The target is a gamma-glutamylcyclotransferase AIG2-like domain-containing protein from Microbacterium.

Target sequence: MTFPHATVPLFVYGSLRPGMALWGAIAPHVDESRPASVAGRLHWHEGGEWPLLLTGGTDRVRGELLSLRPGDEVNRVIVDEELLYGYDARWLPVATDDGEEHAALVLVWPRETELGPRIAGNDFSGVTRGED

Starting antibody Fv, numbered sequentially along each chain: VH: EVQLQESGPSLVKPSQTLSLTCSVTGDSVTSRGWSWIRKFPGNKLEYMGYISYNGNTNYHPSLKSRISITRDTSKNQYYLQLNSVTTEDTATYYCAREILIYWGQGTSVTVSS VL: DIVLTQSPATLSVTPGDSVSLSCRASQSIKDALHWYQQKSHESPRLLIKYTNQLLSGIPSRFSGSGSGTDFTLSINSVETEDFGMYFCQQSAKTPRTFGGGTKLEIK

The two are predicted to dock like this:
């Protein structure tokens, strides 16, 4: 699985979002960030505190659409690590809050295993599984 | 390149607390999940638990009463503390980054009088 | 806890042989089964994730198959560098558990 070597639209919904744990690793390569959503549902991982996006249905997952330039750190974080964690990169329609629709890469969870509870509101921002 | 290295005592007496350090380079202990795994004599592996990027922990149920995993972000280290050890805790201890792709070299710990 | 039972415990082969290592789960883990290699004096190395997904840099002579409760690691034409311990590990249910291992040794 090879991530494109050109600037790509990437939809982020978890630790790669602005202000989240992995944002700092990709932020120097981000040209633009727009509030957006994609069809799907979010679950916590069964054994951890990170989100899994499953595709399909009419529910919307909250996130940001990034314009992401290629680079060594982007390849390390996304190709070498996130895809190794069990996600697939898929092209999906992503709706920006200003009413546009774009095809973008989305890191999806391609299986029904390791699923914990649904994430409230389909939005990883502002929630934690173990907070409190 | 992410590297992990375990350090700590090689000999601990029964009933004492085993304390190990994992030193991390090439990544931040606040960016990922970090775990401890041990291998007993006879080659049986046990996943002991982990500490998440936000400091929350998840422990093997059989260890939950005795285990503590903590971190020091200023030193980029995380720690294993195992209380009330017995000879059955003799093992090689590994630190690893989730999902167990990057491992330390392991440190051998013997629990003996 | 989900128990993973690996068989055989020891497998003695000549380089060039093809082998299969078994891992059986005490209940269905669907595809959430991973294979590790551990050579003498080294840390475990992930070979295969999610039953059949070979990690980058692992030789194509390694492959995985199975689902549910029965899983197999296959090595087509064993090379001298392949000798060591092989462990399966499940991630379907907490706590994550490992199998007891298969030792692959030279005949």

All structures and binding outcomes here are computed predictions, not measurements.

## Mutant 1

Does light A92E make the starting design a worse binder? No, it is predicted to bind better. In CDR-L3, the alanine only grazes target E46 and E114, while the longer glutamate hydrogen-bonds to the backbone of E114. Light K30 also gains a bond to the backbone of target E112. These backbone bonds probably explain how an acid can help beside an acidic loop. This mutant becomes the template, the design on which further swaps are made.

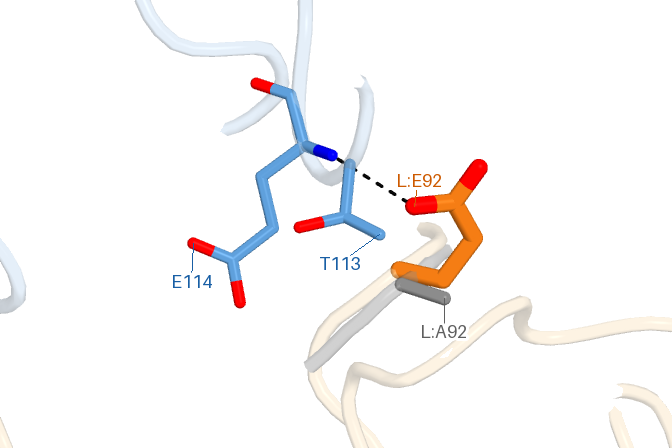
Light A92E beside target T113 and E114, with the old side chain gray, the new one orange and target residues blue. These views use one predicted model apiece and draw its polar contacts as dashes; the discussion ignores those that don't recur across predictions.

## Mutant 2

Is heavy Y50R with light D31Y and T94A an upgrade or a downgrade? A large predicted downgrade, so the template stays. In CDR-H2, arginine trades the tyrosine's bonds to the target G47 and G48 backbone for salt bridges with E46 and E49. Light 31 loses its salt bridge to target R111 and its bond to T113, and light 94 its bonds to E46. The pose shifts, and heavy N54 and N56 release target E49. The new charge pairs apparently cannot repay these losses.

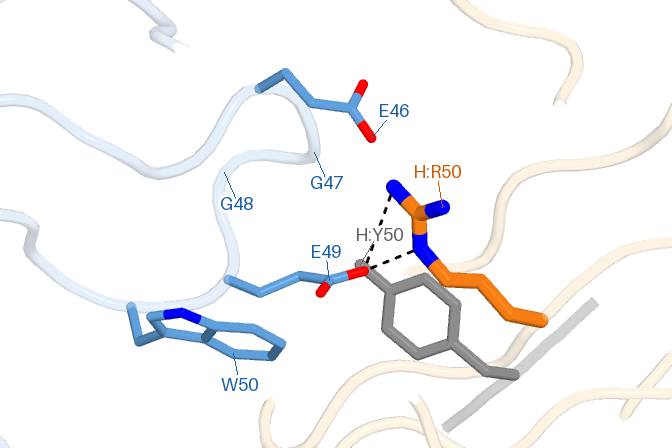
Heavy Y50R beside target E46, G47, G48, E49 and W50.

## Mutant 3

How does heavy I99L affect the thermodynamic favourability of binding? It is essentially unaffected in the prediction, and the template stands. Both isomers rest against target Y85 from CDR-H3, so the position of the branch seems to matter little.

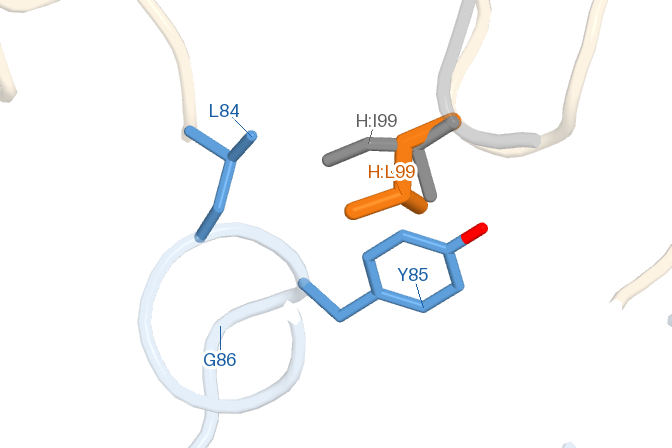
Heavy I99L beside target L84, Y85 and G86.

## Mutant 4

Do heavy S31L, light E92F and light T94S give a worse binder than the template? Yes, predicted binding is far worse, and the swaps are dropped. In the template, heavy S31 in CDR-H1 brushes target L22, light E92 bonds to the E114 backbone, and light T94 bonds to E46. The mutant has no reliable pose, so its contacts cannot be read. Phenylalanine cannot make the glutamate's hydrogen bond, which is a plausible but unisolated cause.

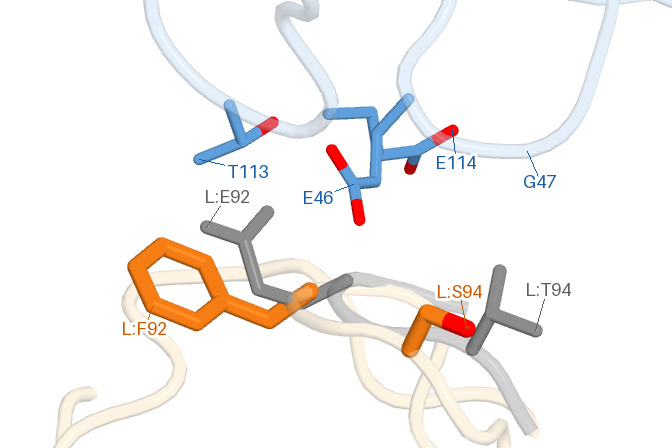
Light E92F and T94S beside target E46, G47, T113 and E114.

## Mutant 5

Are light K30R, Y50F and L55G together an upgrade or a downgrade? A large predicted downgrade, and none is kept. Beforehand, light K30 in CDR-L1 holds target E112 and T113. In CDR-L2, light Y50 lies against target W109, R111 and E114 and bonds to E114, while light L55 skims L84. Afterwards, the complex cannot be modelled with confidence. Glycine removes a side chain and may loosen the loop, but the contacts cannot assign blame.

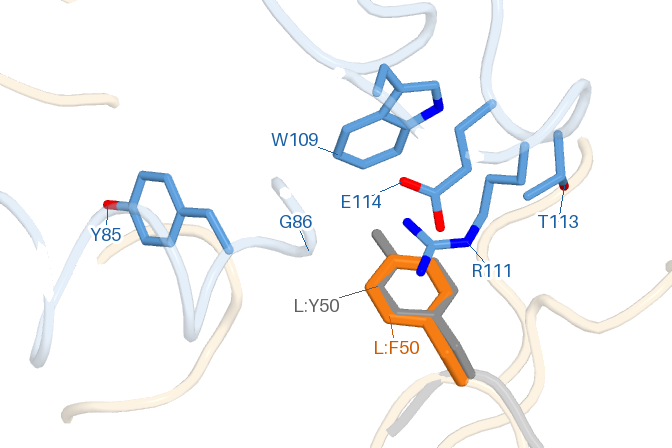
Light Y50F beside target Y85, G86, W109, R111, T113 and E114.

## Mutant 6

What does heavy I99T do to the favourability of binding? The prediction hardly moves, so isoleucine stays. Threonine is smaller and more polar, yet still leans on target Y85. This contact evidently does not require a purely hydrocarbon side chain.

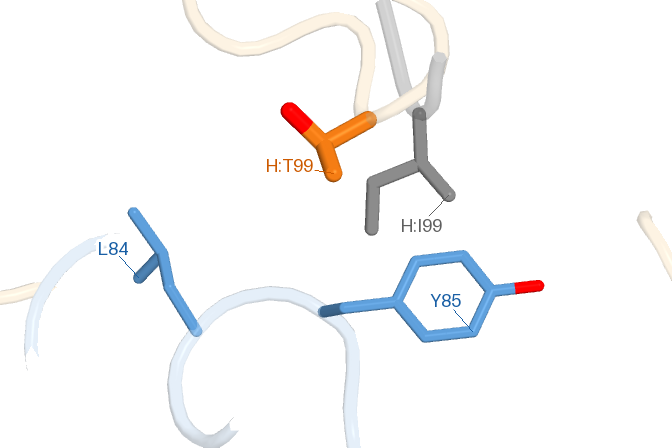
Heavy I99T beside target L84 and Y85.

## Mutant 7

Is the binder worse after light T94S alone? No, it is predicted to bind about the same, and the template is unchanged. Serine keeps the backbone and side-chain hydrogen bonds to target E46, so threonine's methyl group looks dispensable. This swap is therefore an unlikely cause of the collapse in mutant 4.

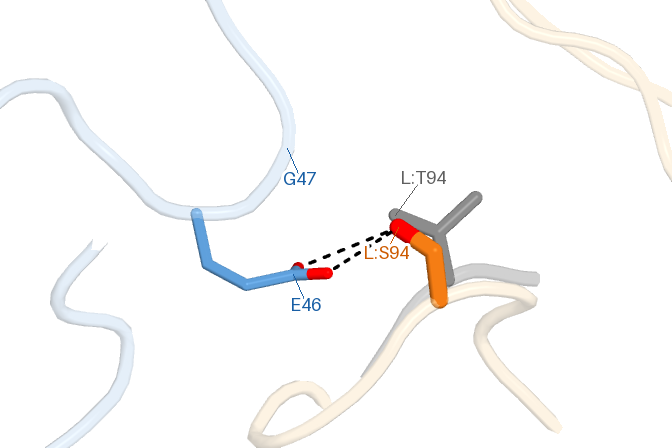
Light T94S beside target E46 and G47.

## Mutant 8

Is heavy R32N an upgrade or a downgrade for binding? A large predicted downgrade, so arginine stays. From CDR-H1, it lies along target E81 and Y85 and forms a salt bridge with E82. The short, neutral asparagine loses that bridge and scarcely reaches E81 or Y85. As this swap comes alone, it points to a need for reach and positive charge against the acidic helix.

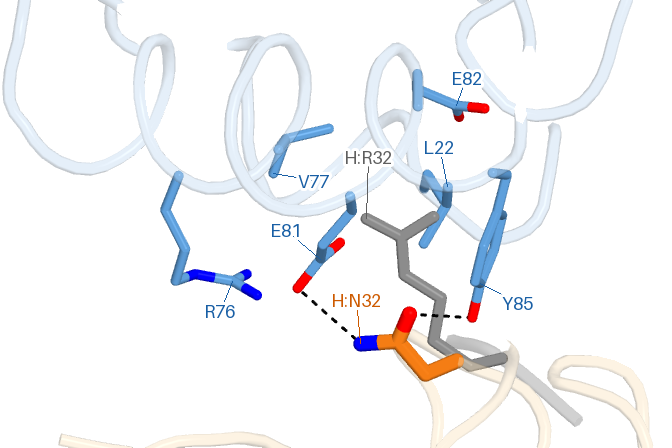
Heavy R32N beside target L22, R76, V77, E81, E82 and Y85.

## Mutant 9

How do heavy N56H, R97K and I99W affect the favourability of binding? It is predicted to go up. In CDR-H2, histidine preserves the asparagine's bond and packing with target E49. In CDR-H3, lysine keeps the salt bridge to target E81 and remains near the like-charged R76. Tryptophan extends the Y85 contact to target W50, E81 and E82.

Heavy E98 also settles against target W50 and light L55 against L84, while heavy Y53 and light D31 lose bonds to E49 and T113, respectively. Broader packing may explain the gain, though no swap is isolated. All three enter the template.

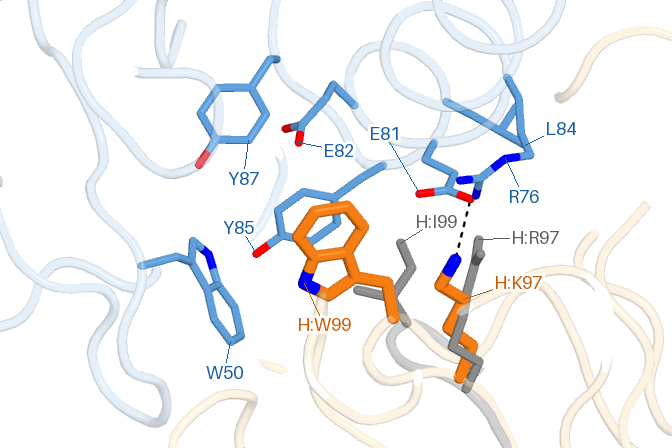
Heavy I99W and R97K beside target W50, R76, E81, E82, L84, Y85 and Y87.

## Mutant 10

Does heavy S31D bind worse than the template? No, predicted binding is about the same, and the swap is not adopted. Serine has only glancing contact with target A21 and L22, whereas aspartate sits against L22. The acid finds no charged partner, and the extra packing seems to add little.

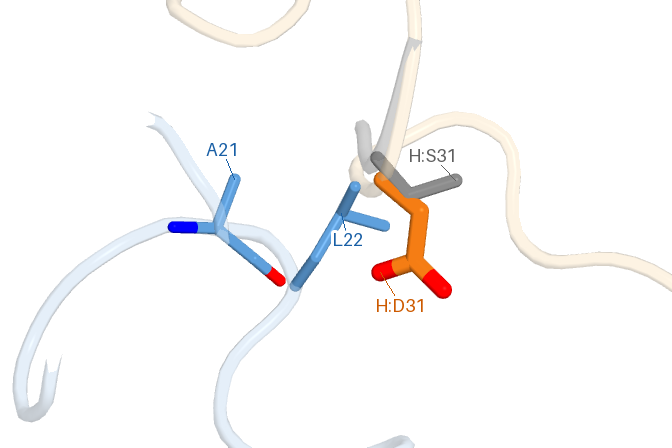
Heavy S31D beside target A21 and L22.

## Mutant 11

Is heavy S31R with heavy E98D and light D31E an upgrade or a downgrade? A predicted upgrade. The arginine also meets target L22, but reaches on to a salt bridge with E73, despite nearby R76. Shortening heavy 98 gives up packing with target W50 and leaves faint contact with Y85. Light 31 stays at the fringe of target R111 and T113.

Heavy Y53 regains its bond to the target E49 backbone, and heavy W99 loses contact with E81 and E82. The new salt bridge is a likely contributor, but it is not tested alone. All three swaps join the template.

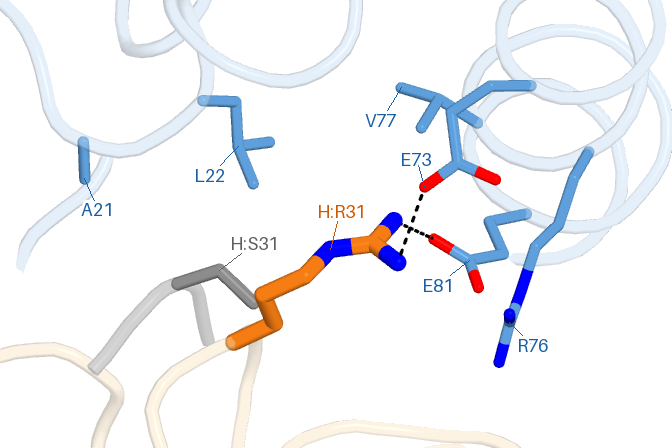
Heavy S31R beside target A21, L22, E73, R76, V77 and E81.

## Mutant 12

What happens to the favourability of binding with heavy I101L, light Y50F and light T94I? It is predicted to go down, and the template holds. Heavy 101 in CDR-H3 still contacts target L84. Phenylalanine keeps the tyrosine's packing and adds target G86, but cannot hydrogen-bond to E114. Isoleucine replaces the bonds to target E46 with packing against E46 and G47. Since serine is tolerated at light 94, losing that hydroxyl is a reasonable suspect, though the other swaps may contribute.

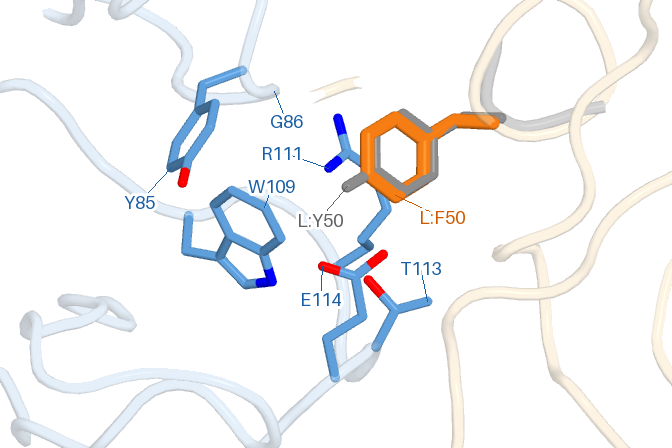
Light Y50F beside target Y85, G86, W109, R111, T113 and E114.

## Mutant 13

Do light K30R, S91R and R96W make a worse binder? No, it is expected to bind about the same, so the template remains. Arginine at light 30 keeps the target E112 backbone bond and T113 contact, and adds packing with E112. In CDR-L3, light 91 loses its bond and packing with target E114, while light 96 goes from grazing H45 to bonding with E46. Heavy N58 and D98 gain bonds to target G47 and Y85, and light E31 meets R111. Gains and losses may cancel.

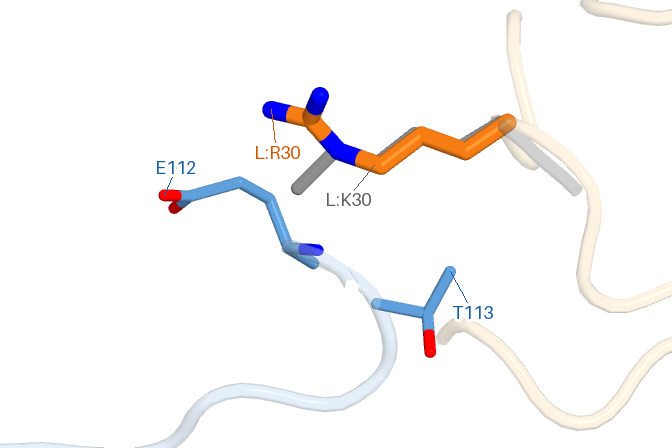
Light K30R beside target E112 and T113.

## Mutant 14

Are heavy Y53W, heavy W99A and light E92A an upgrade or a downgrade? A large predicted downgrade, and all are discarded. In CDR-H2, tryptophan retains the tyrosine's contacts with target A21 and E49 and adds F124. Heavy 99 still touches target Y85, with a much smaller side chain. Light 92 loses its bond to the target E114 backbone, light K30 its bond to E112, and light A32 its contact with T113. New heavy-chain packing with target G47, W50 and Y85 does not compensate. Undoing mutant 1 probably costs something, and shrinking heavy 99 may too.

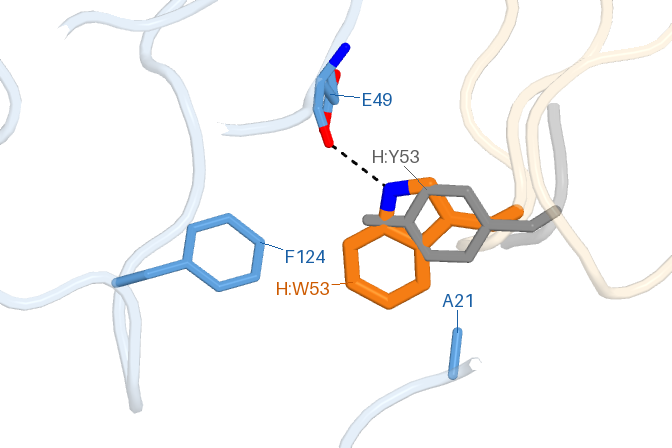
Heavy Y53W beside target A21, E49 and F124.

## Mutant 15

How do heavy G26H, heavy Y50F and light Y50F affect the favourability of binding? It is predicted to stay about level, so the template is kept. Heavy 26 in CDR-H1 goes from brushing target R76 to no lasting contact. Heavy 50 loses its bond to the target G47 backbone, but heavy N58 forms one instead. Light F50 loses the bond to target E114 while still lying against W109, R111 and E114. Its hydroxyl thus seems expendable, which shifts suspicion in mutants 5 and 12 toward the other swaps.

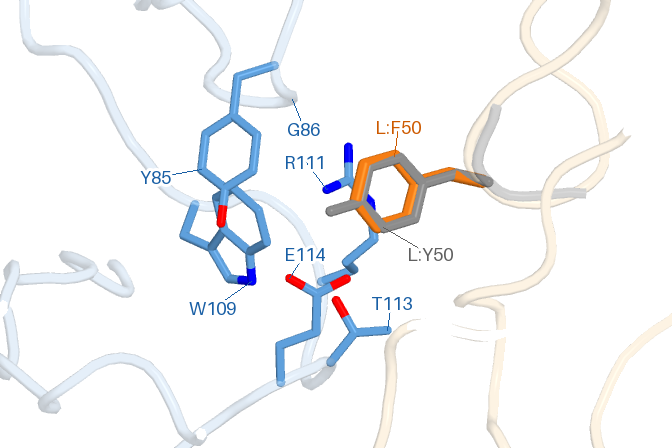
Light Y50F beside target Y85, G86, W109, R111, T113 and E114.

## Mutant 16

Is the binder worse after heavy K97R, heavy W99F and light E92V? Yes, far worse in the prediction, and the template stays. Heavy 97 keeps its salt bridge to target E81, and heavy 99 its contact with Y85. Valine at light 92 cannot make the bond to the target E114 backbone, and light A32 and S91 lose packing with T113 and E114. Heavy R31 gains contact with target A25. The weakened hold around E114 is the likeliest cause, though the heavy swaps cannot be excluded.

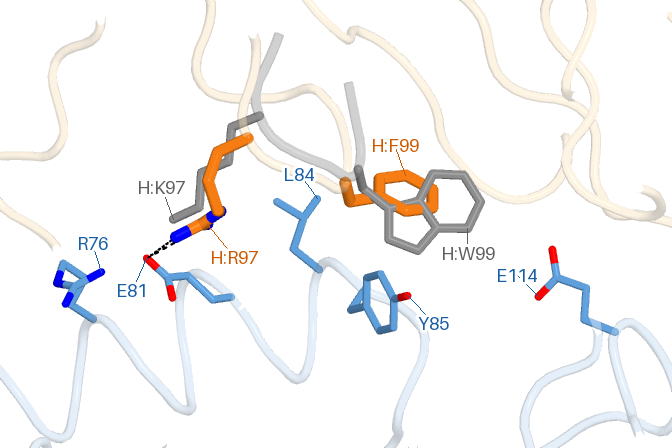
Heavy K97R and W99F beside target R76, E81, L84, Y85 and E114.

## Mutant 17

Is heavy G26W an upgrade or a downgrade? Neither; it is a predicted sideways move, and glycine stays. Even tryptophan only skims target R76, as glycine does, so this position probably lies too far out for bulk to help.

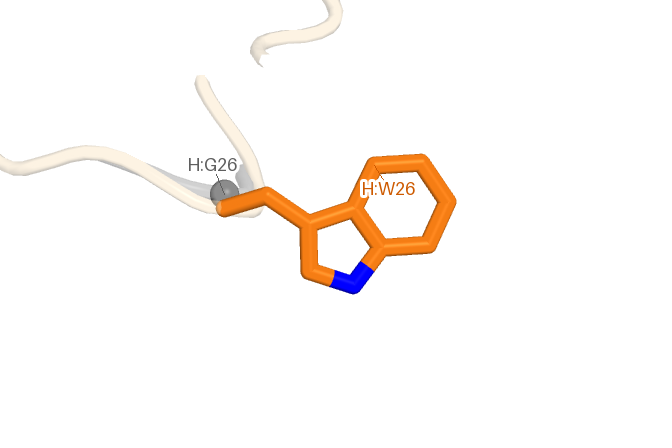
Heavy G26W, with no target residue close enough to be drawn.

## What the predictions favor

The best design is mutant 11, carrying heavy S31R, N56H, R97K, E98D and I99W with light D31E and A92E. It has a confidently modelled interface and is predicted to bind far better than the start.

Final sequence: VH: EVQLQESGPSLVKPSQTLSLTCSVTGDSVTRRGWSWIRKFPGNKLEYMGYISYNGHTNYHPSLKSRISITRDTSKNQYYLQLNSVTTEDTATYYCAKDWLIYWGQGTSVTVSS VL: DIVLTQSPATLSVTPGDSVSLSCRASQSIKEALHWYQQKSHESPRLLIKYTNQLLSGIPSRFSGSGSGTDFTLSINSVETEDFGMYFCQQSEKTPRTFGGGTKLEIK

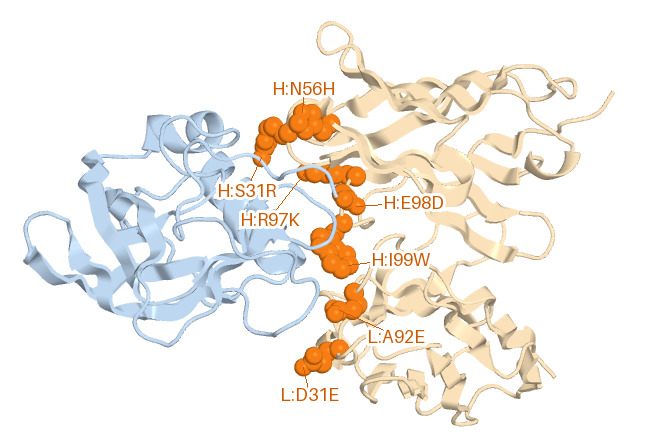
The final complex, with the target pale blue, the binder pale orange and side chains that differ from the start as orange spheres.

The best-supported preferences are arginine at heavy 32, facing target E81, E82 and Y85, and glutamate at light 92, bonding to the target E114 backbone. The predictions also favor a basic residue at heavy 97 for target E81 and, less certainly, arginine at heavy 31 for E73.

Around the target's E46 to E49 loop, they favor hydrogen bonding from a small hydroxyl side chain at light 94 and polar residues at heavy 54 and 56. Packing comes from an aromatic ring at light 50 against target W109 and R111, aliphatic residues at heavy 101 and light 55 near L84, and heavy 99 against Y85. That last position tolerates several side chains, with tryptophan in the best design.

The predictions argue against a short, neutral residue at heavy 32 and nonpolar residues at light 92. Nonpolar residues at light 94, glycine at light 55 and arginine at heavy 50 also look risky, though they appear only in combinations. Bulk at heavy 26 brings no predicted gain.